# Design review: a nanobody against a HicB-like antitoxin

The target was a HicB-like antitoxin domain-containing protein from Cyanobacteriota.

Target sequence: MKLHYTIVMQWSNEDRCYLVHLPDFPTQQFHTHGDTYEEALNNAQEVLELLLQEYQEEGKPLPQPKPLEHPLKLA

Starting nanobody, numbered sequentially rather than by an antibody scheme: EVQLVESGGGVVQPGRSLRLSCAASGFSLRTYYMHWVRQAPGKGLEWIGNILGSRSIYYNPSLKSLVTISRDDSTNTLYLQMNSLRAEDTAIYYCARDGGEFVLTFGTEGLAYWGKGTLVTVSS

Structure prediction before any mutation:
Amino acid sequence: MKLHYTIVMQWSNEDRCYLVHLPDFPTQQFHTHGDTYEEALNNAQEVLELLLQEYQEEGKPLPQPKPLEHPLKLA
Amino acid sequence: EVQLVESGGGVVQPGRSLRLSCAASGFSLRTYYMHWVRQAPGKGLEWIGNILGSRSIYYNPSLKSLVTISRDDSTNTLYLQMNSLRAEDTAIYYCARDGGEFVLTFGTEGLAYWGKGTLVTVSS
């Protein structure tokens, strides 16, 4: 099953790592982290799998991904 | 009702290893970052680290080489493995949970649920 969830990785000066946010899910807070882009992405994929499993076990409908609707504007 | 009960503390000799347990009830560990925190005599709280899943584990950099956090979802139990214990590791050890599912925090701010703690004394 392929669902196209957004993963946002953002450097935190305070925590000295990349923090991961999953905007398609209802929380506004960070879900995992990594010291490198690769580590943060790998961890984000694990957390996403855990989230999907929890939704399935509770019988909750999965959040619908919100794809990019417009081309990005570059400076 | 959320409850956390630590166990496995006691008196150990320097250089030995010890594993602490935290039995959780009233919620599933699987959806929460779980944390270990310690407090040495006369000192403030020292955050040890947190865990979610098999790879979302973060340690206090000063303790990273000394500790390993793990969990067993089938028994709803969190573990702290400590190796090469020193007198400075004498402390009350707490497990804690924050207030939100799948929410990452670093440090002790925002930890909503705490166990009673288990005392570890490292003494020659």

All structures and binding outcomes here were predicted by computer, and none was measured.

## CDR1, CDR2 and CDR3 around the target's strand

In round 1, Tyr33→Val made predicted binding much weaker. In the binder's CDR1, Tyr33 had hydrogen-bonded to target Thr32, part of a strand running from His31 to His33. With valine, the nanobody could not be placed reliably. Valine has neither the hydroxyl nor the reach of tyrosine, and either loss could have mattered. The starting sequence remained the working design.

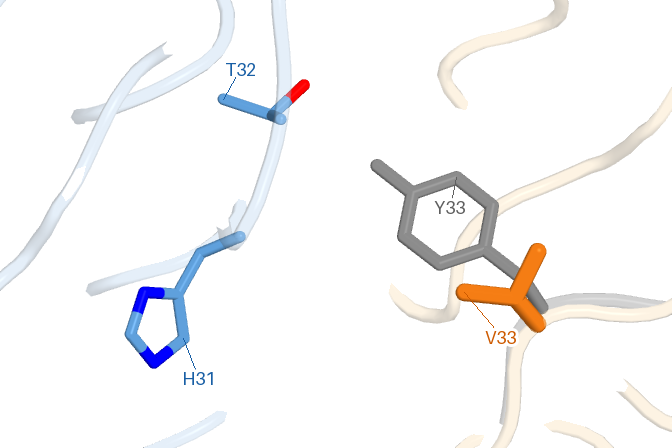
Tyr33→Val overlaid on the earlier pose near target His31 and Thr32, with the old side chain gray, the new one orange and target residues blue. Only one of the repeated predictions is pictured each time, with dashes for its possible hydrogen bonds; the text follows the consensus of the predictions, so the two can differ.

For this binder, round 2's Phe102→Thr hindered predicted binding. The CDR3 phenylalanine had only grazed target Phe30, and the variant's position was uncertain. That light contact hardly explained the loss, although a small polar side chain may have been a poor replacement for a broad hydrophobic ring. Phe102 stayed.

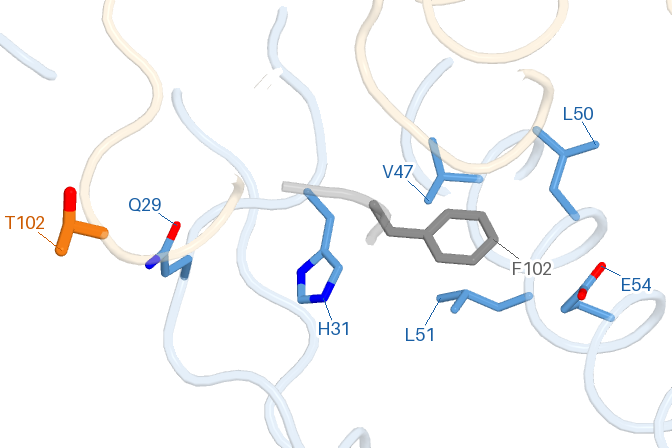
Phe102→Thr overlaid on the earlier pose, with target Gln29, His31, Val47, Leu50, Leu51 and Glu54.

Leu104→Val, in round 3, left predicted affinity diminished versus the working design. Leu104 in CDR3 had rested against target His33, whereas the variant gave no dependable complex. Both side chains are hydrophobic, so leucine's length or shape probably counted too, and it was kept.

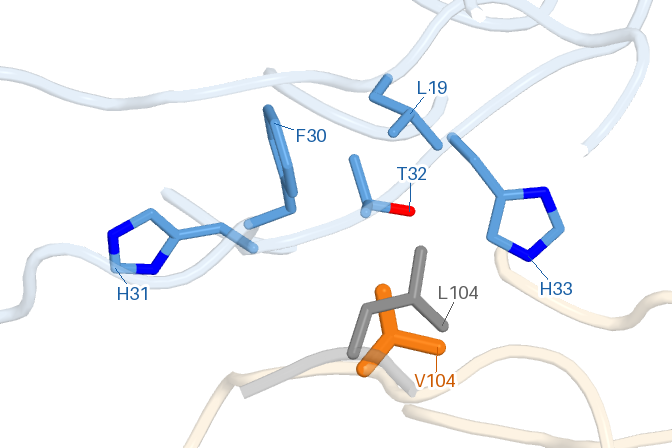
Leu104→Val with target Leu19, Phe30, His31, Thr32 and His33.

The round 4 form of the binder, carrying Gly53→His and Phe106→Ile, was predicted to grip the target less tightly. Gly53 in CDR2 had brushed Glu46 and Leu50 on the target's helix, while Phe106 in CDR3 had packed against target His33. The new contacts could not be assigned with confidence. Crowding at one site or loss of the ring at the other could have been responsible, and both substitutions were dropped.

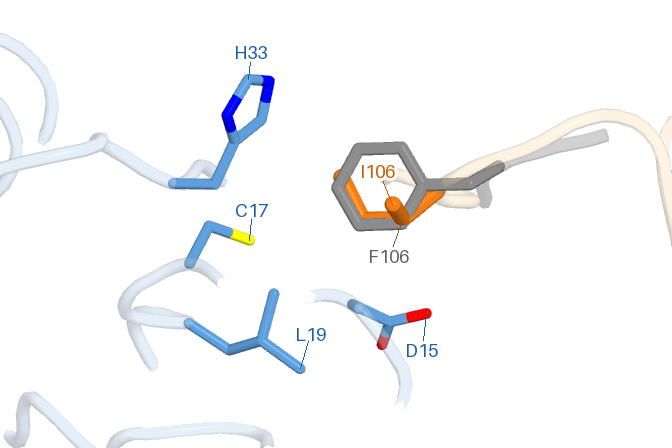
Phe106→Ile with target Asp15, Cys17, Leu19 and His33.

In round 5, the Gly100→Glu mutant looked like a large improvement in predicted binding and became the working design. The CDR3 glycine had made no consistent target contact, and glutamate only skimmed target Gln29.

The larger changes lay elsewhere. The backbone of binder Ile57 gained a hydrogen bond to target His33, binder Tyr58 gained one to the backbone of target Asp15, and framework Lys64 formed a salt bridge with target Asp35. Meanwhile, the binder lost Tyr33's bond to target Thr32, Leu52's packing against target Val47 and Arg55's salt bridge with target Glu46. Replacing a flexible glycine may have restricted CDR3 and changed how the whole nanobody sat.

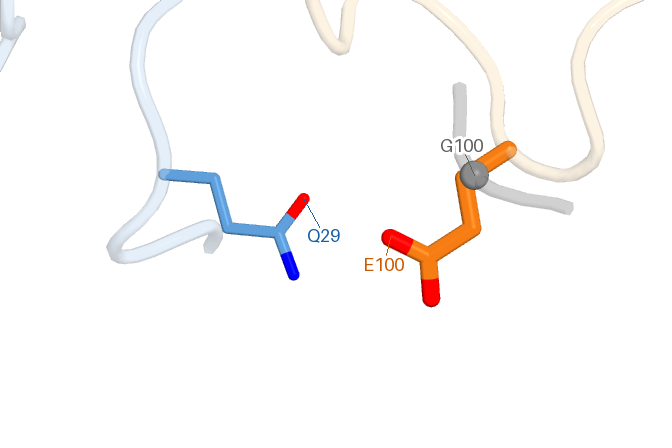
Gly100→Glu with target Gln29.

## CDR2 and its neighbours between helix and strand

Round 6's Ser54→Gly and Ile57→Thr together made predicted binding much weaker. In CDR2, Ser54 had hydrogen-bonded to target Glu46 through both backbone and side chain, and glycine kept only the backbone bond. Thr57 preserved isoleucine's backbone bond to target His33. Removing a hydroxyl from beside a carboxylate was a plausible cost, but the threonine could also have contributed. Neither substitution was kept.

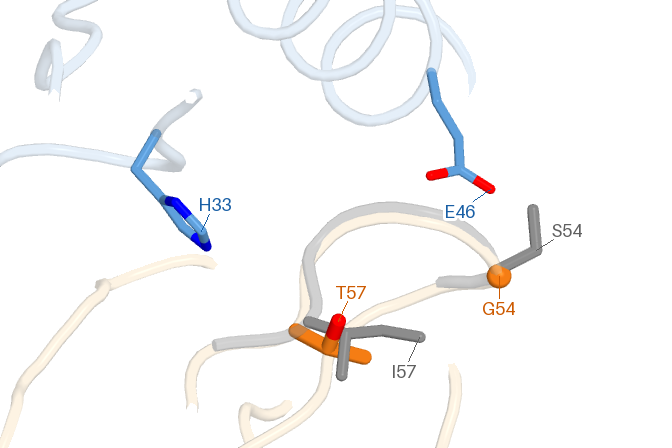
Ser54→Gly and Ile57→Thr with target His33 and Glu46.

For this nanobody, Gly53→Ala in round 7 greatly hindered predicted binding and was discarded. Glycine had sat just within reach of target Glu46 and Leu50, and adding only a methyl group left no reliable pose. There may have been too little room beside the helix, or CDR2 may have needed a backbone conformation that glycine adopts most easily.

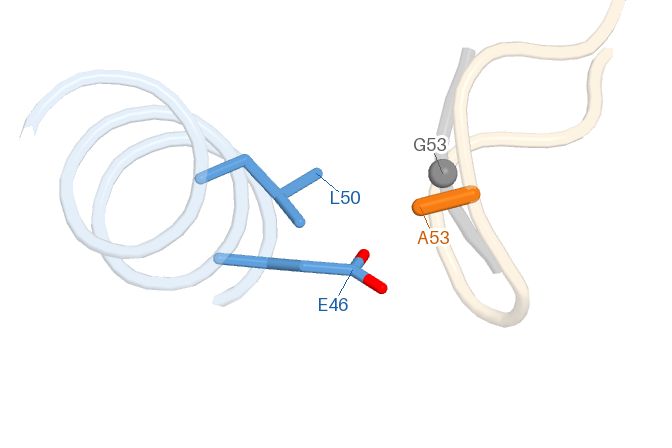
Gly53→Ala with target Glu46 and Leu50.

With Gly53→Leu and Glu101→Lys in round 8, predicted affinity fell far below the working design's. Glu101 in CDR3 had lain near the similarly charged target Glu54 and Glu58, so lysine could in principle have turned repulsion into attraction. However, leucine added bulk beside target Glu46 and Leu50, where even alanine had fared badly. No trustworthy complex emerged and both substitutions were dropped, leaving the effect of the charge reversal alone unknown.

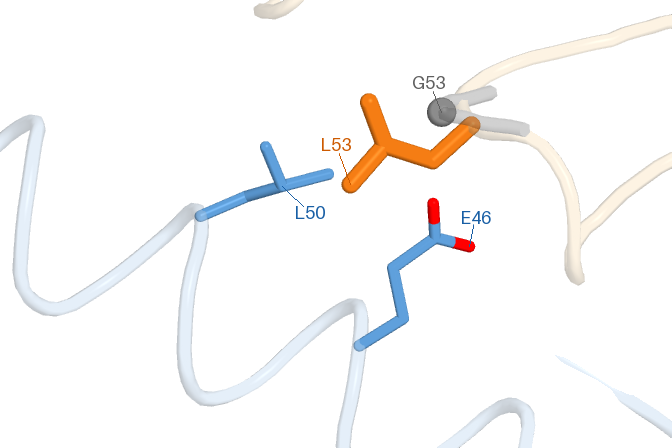
Gly53→Leu overlaid on the earlier pose, with target Glu46 and Leu50.

The Tyr33→Asp form of round 9 was predicted to hold the target far less tightly. In the working design, Tyr33 packed against target His31 and hydrogen-bonded to its backbone. The aspartate variant had no well-defined placement and was set aside. Since shorter side chains had now fared poorly whether hydrophobic or charged, tyrosine's ring and reach seemed important.

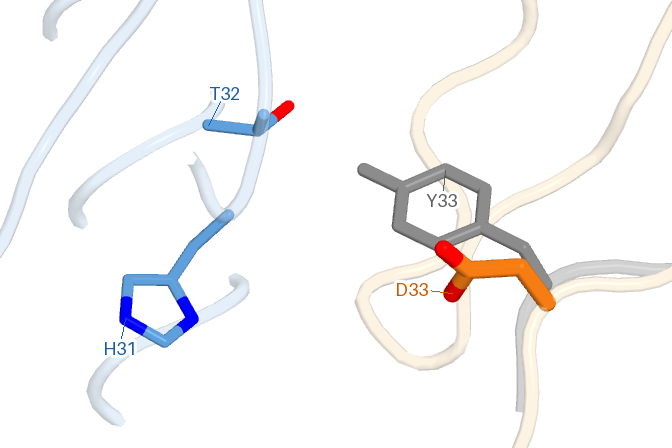
Tyr33→Asp overlaid on the earlier pose, with target His31 and Thr32.

Round 10's Arg55→Ser mutant looked like a step forward in predicted binding and became the working design. The CDR2 arginine had packed against target Glu46 and bonded to it through the backbone. Serine kept that backbone bond and added hydrogen bonds to target Asn43 and Glu46, while binder Ile57 lost its backbone bond to target His33. A short hydroxyl side chain apparently suited this polar patch better than a long, flexible cation whose salt bridge had already gone.

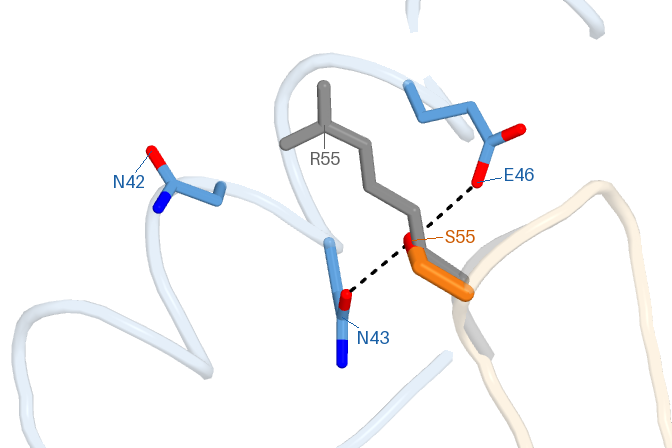
Arg55→Ser with target Asn42, Asn43 and Glu46.

In round 11, Ile57→Thr alone made predicted binding much weaker. Isoleucine had been in marginal contact with target His33, and threonine formed a backbone hydrogen bond to it. Binder Tyr33 also regained its bond to target Thr32, and binder Phe106 picked up packing against target Cys17. These gains did not explain the outcome. Ile57 stayed, and the result cautioned against blaming round 6 solely on Ser54→Gly.

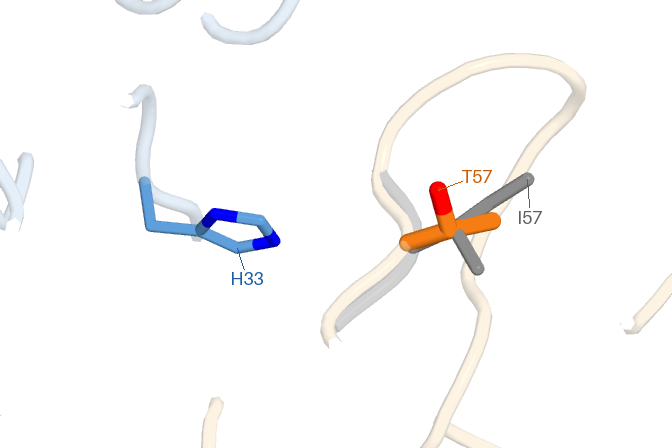
Ile57→Thr with target His33.

## The loop residues behind the contact surface

For this binder, Leu29→Phe with Asp98→Gly helped predicted binding in round 12, and both entered the working design. Neither position 29 in CDR1 nor position 98 in CDR3 contacted the target consistently, before or after. However, binder Arg30 gained packing against target Gln53 and a salt bridge with target Glu54. Altered loop packing or flexibility may have presented that arginine better to the acidic helix, though neither substitution could be credited separately.

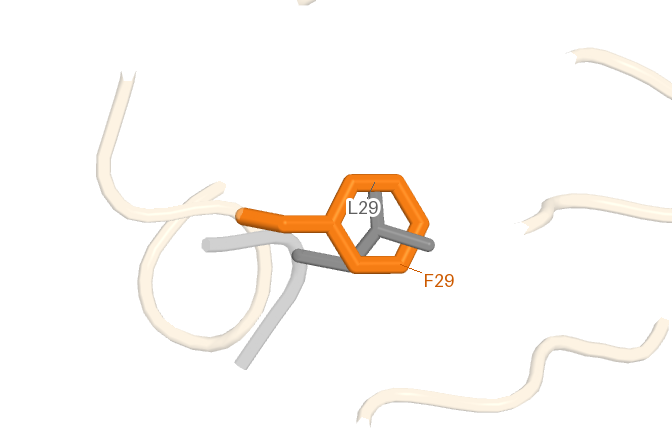
Leu29→Phe, with no target residue near enough to be drawn.

## The side chains facing target Glu46 and His33

Gly53→His, tried alone in round 13, left predicted affinity greatly diminished versus the working design. Where glycine had lightly met target Glu46 and Leu50, histidine packed against Leu50. Binder Ser54 and Ser55 both lost their backbone bonds to target Glu46, and binder Arg30 lost its packing against target Gln53. The larger residue probably disturbed CDR2's fit against the helix, consistent with every other replacement at this position. Glycine was retained.

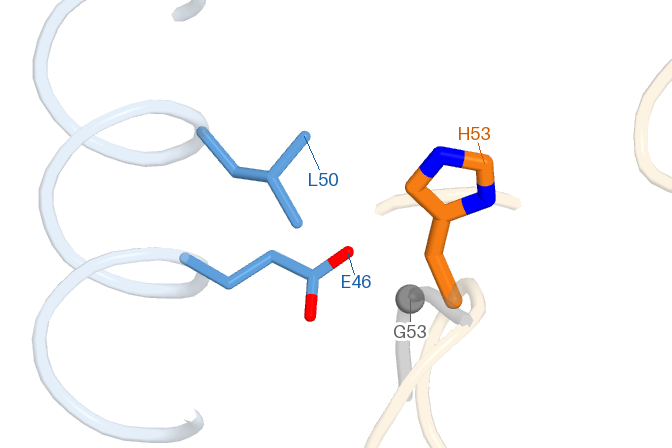
Gly53→His with target Glu46 and Leu50.

The Leu104→Lys form in round 14 was expected to grip the target less tightly and was not kept. Lysine preserved the backbone-to-backbone hydrogen bond with target Phe30 and the packing against target Thr32 and His33, but lost leucine's packing against target His31. Together with the valine result, this suggested that leucine's branched, uncharged tip fitted the strand better than a shorter or a charged side chain.

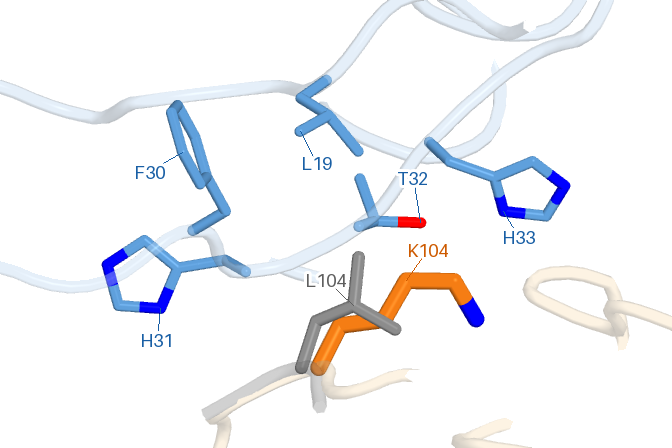
Leu104→Lys with target Leu19, Phe30, His31, Thr32 and His33.

The round 15 mutant, with Ser54→Met and Ser56→Ile, looked like a step backward in predicted binding. In CDR2, Met54 kept the backbone bond to target Glu46 but lacked serine's side-chain bond. Ile56 exchanged a hydrogen bond to target Thr32 for packing against target Asn43 and Glu46.

Between them, binder Ser55 lost its bond to target Asn43 and its backbone bond to target Glu46. New packing of binder Leu52 against target Leu50 and binder Phe106 against target Cys17 apparently could not make up for the disrupted polar network. Both substitutions were dropped, with their separate effects unresolved.

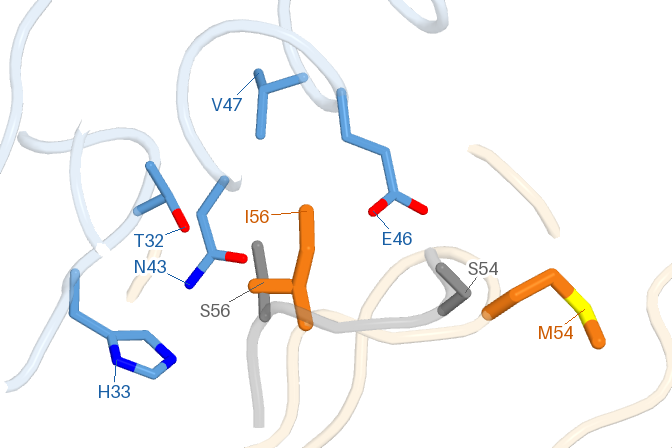
Ser54→Met and Ser56→Ile with target Thr32, His33, Asn43, Glu46 and Val47.

In round 16, Ser56→Ala made predicted binding weaker. Alanine packed against target Asn43 but could not supply serine's hydrogen bond to target Thr32. Although binder Tyr33 gained a bond to that same threonine, the result suggested that the hydroxyl at position 56 was useful in its own right. Ser56 stayed.

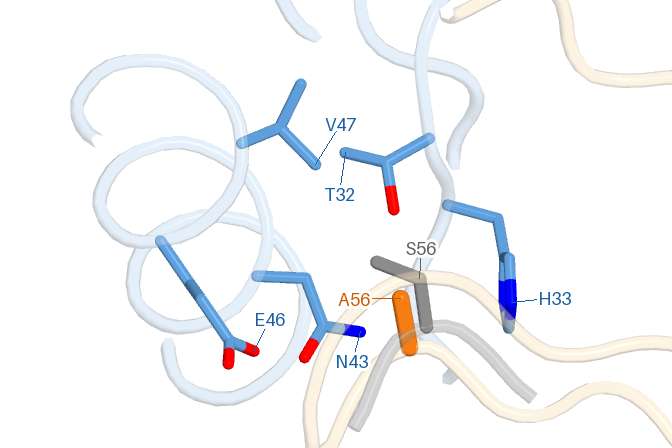
Ser56→Ala with target Thr32, His33, Asn43, Glu46 and Val47.

For the updated binder, Ile57→Thr hindered predicted binding in round 17 and was not adopted. A glancing contact with target His33 again became a backbone hydrogen bond, and binder Phe106 again gained packing against target Cys17. The contacts still offered no explanation, though isoleucine's hydrophobic bulk may have supported CDR2 itself.

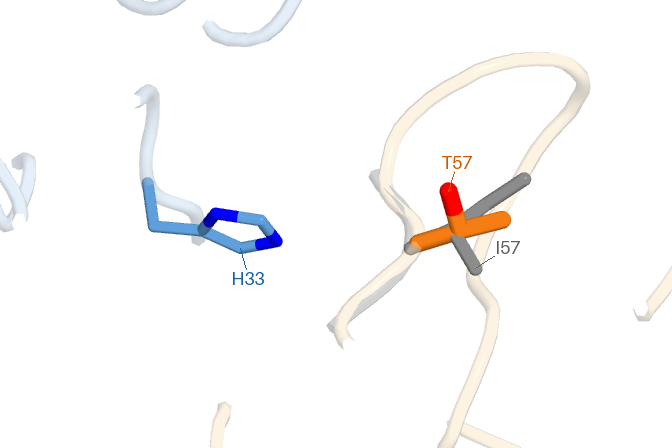
Ile57→Thr beside target His33.

## The interface as a whole

The best design was the one from round 12, carrying Leu29→Phe, Arg55→Ser, Asp98→Gly and Gly100→Glu. Its predicted binding was far better than the starting nanobody's, and its interface was modelled with confidence.

Final sequence: EVQLVESGGGVVQPGRSLRLSCAASGFSFRTYYMHWVRQAPGKGLEWIGNILGSSSIYYNPSLKSLVTISRDDSTNTLYLQMNSLRAEDTAIYYCARGGEEFVLTFGTEGLAYWGKGTLVTVSS

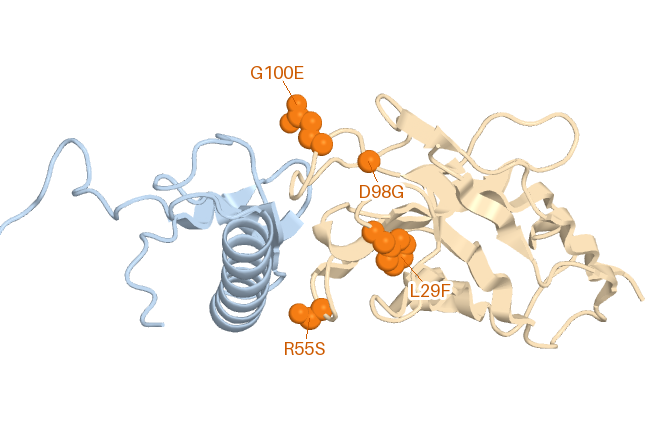
The final complex, with the target pale blue, the binder pale orange and side chains that differ from the start as orange spheres.

Along the target's strand, the predictions favored aromatic and hydrophobic side chains supported by backbone hydrogen bonds. Binder Tyr33 engaged target His31, while binder Leu104 covered target His31 to His33 and bonded to the backbone of target Phe30. Binder Phe102 bridged strand and helix, bonding through its backbone to target His31 and packing against target Leu50, Leu51 and Glu54. Nearby, binder Tyr58 met target Asp15 and His33, and binder Phe106 lay against target Asp15 and Leu19, though neither was tested alone.

Around target Asn43, Glu46 and Thr32, the predictions favored a compact, polar CDR2, with glycine at 53 and serines at 54, 55 and 56, followed by isoleucine at 57. Positive side chains met other acidic sites, with binder Arg30 pairing with target Glu54 and Glu57, and binder Lys64 with target Asp35. The binder's Glu100 and its Phe29 and Gly98 pair were also favored, probably through indirect effects. Binder Glu101 remained near like charges and would merit a test of its own.

The predictions argued against enlarging binder Gly53, shrinking Tyr33 or Phe102, shortening or charging Leu104, stripping the CDR2 hydroxyls, or putting threonine at 57. They favored preserving the hydrogen bonds around target Glu46 over trading them for extra packing.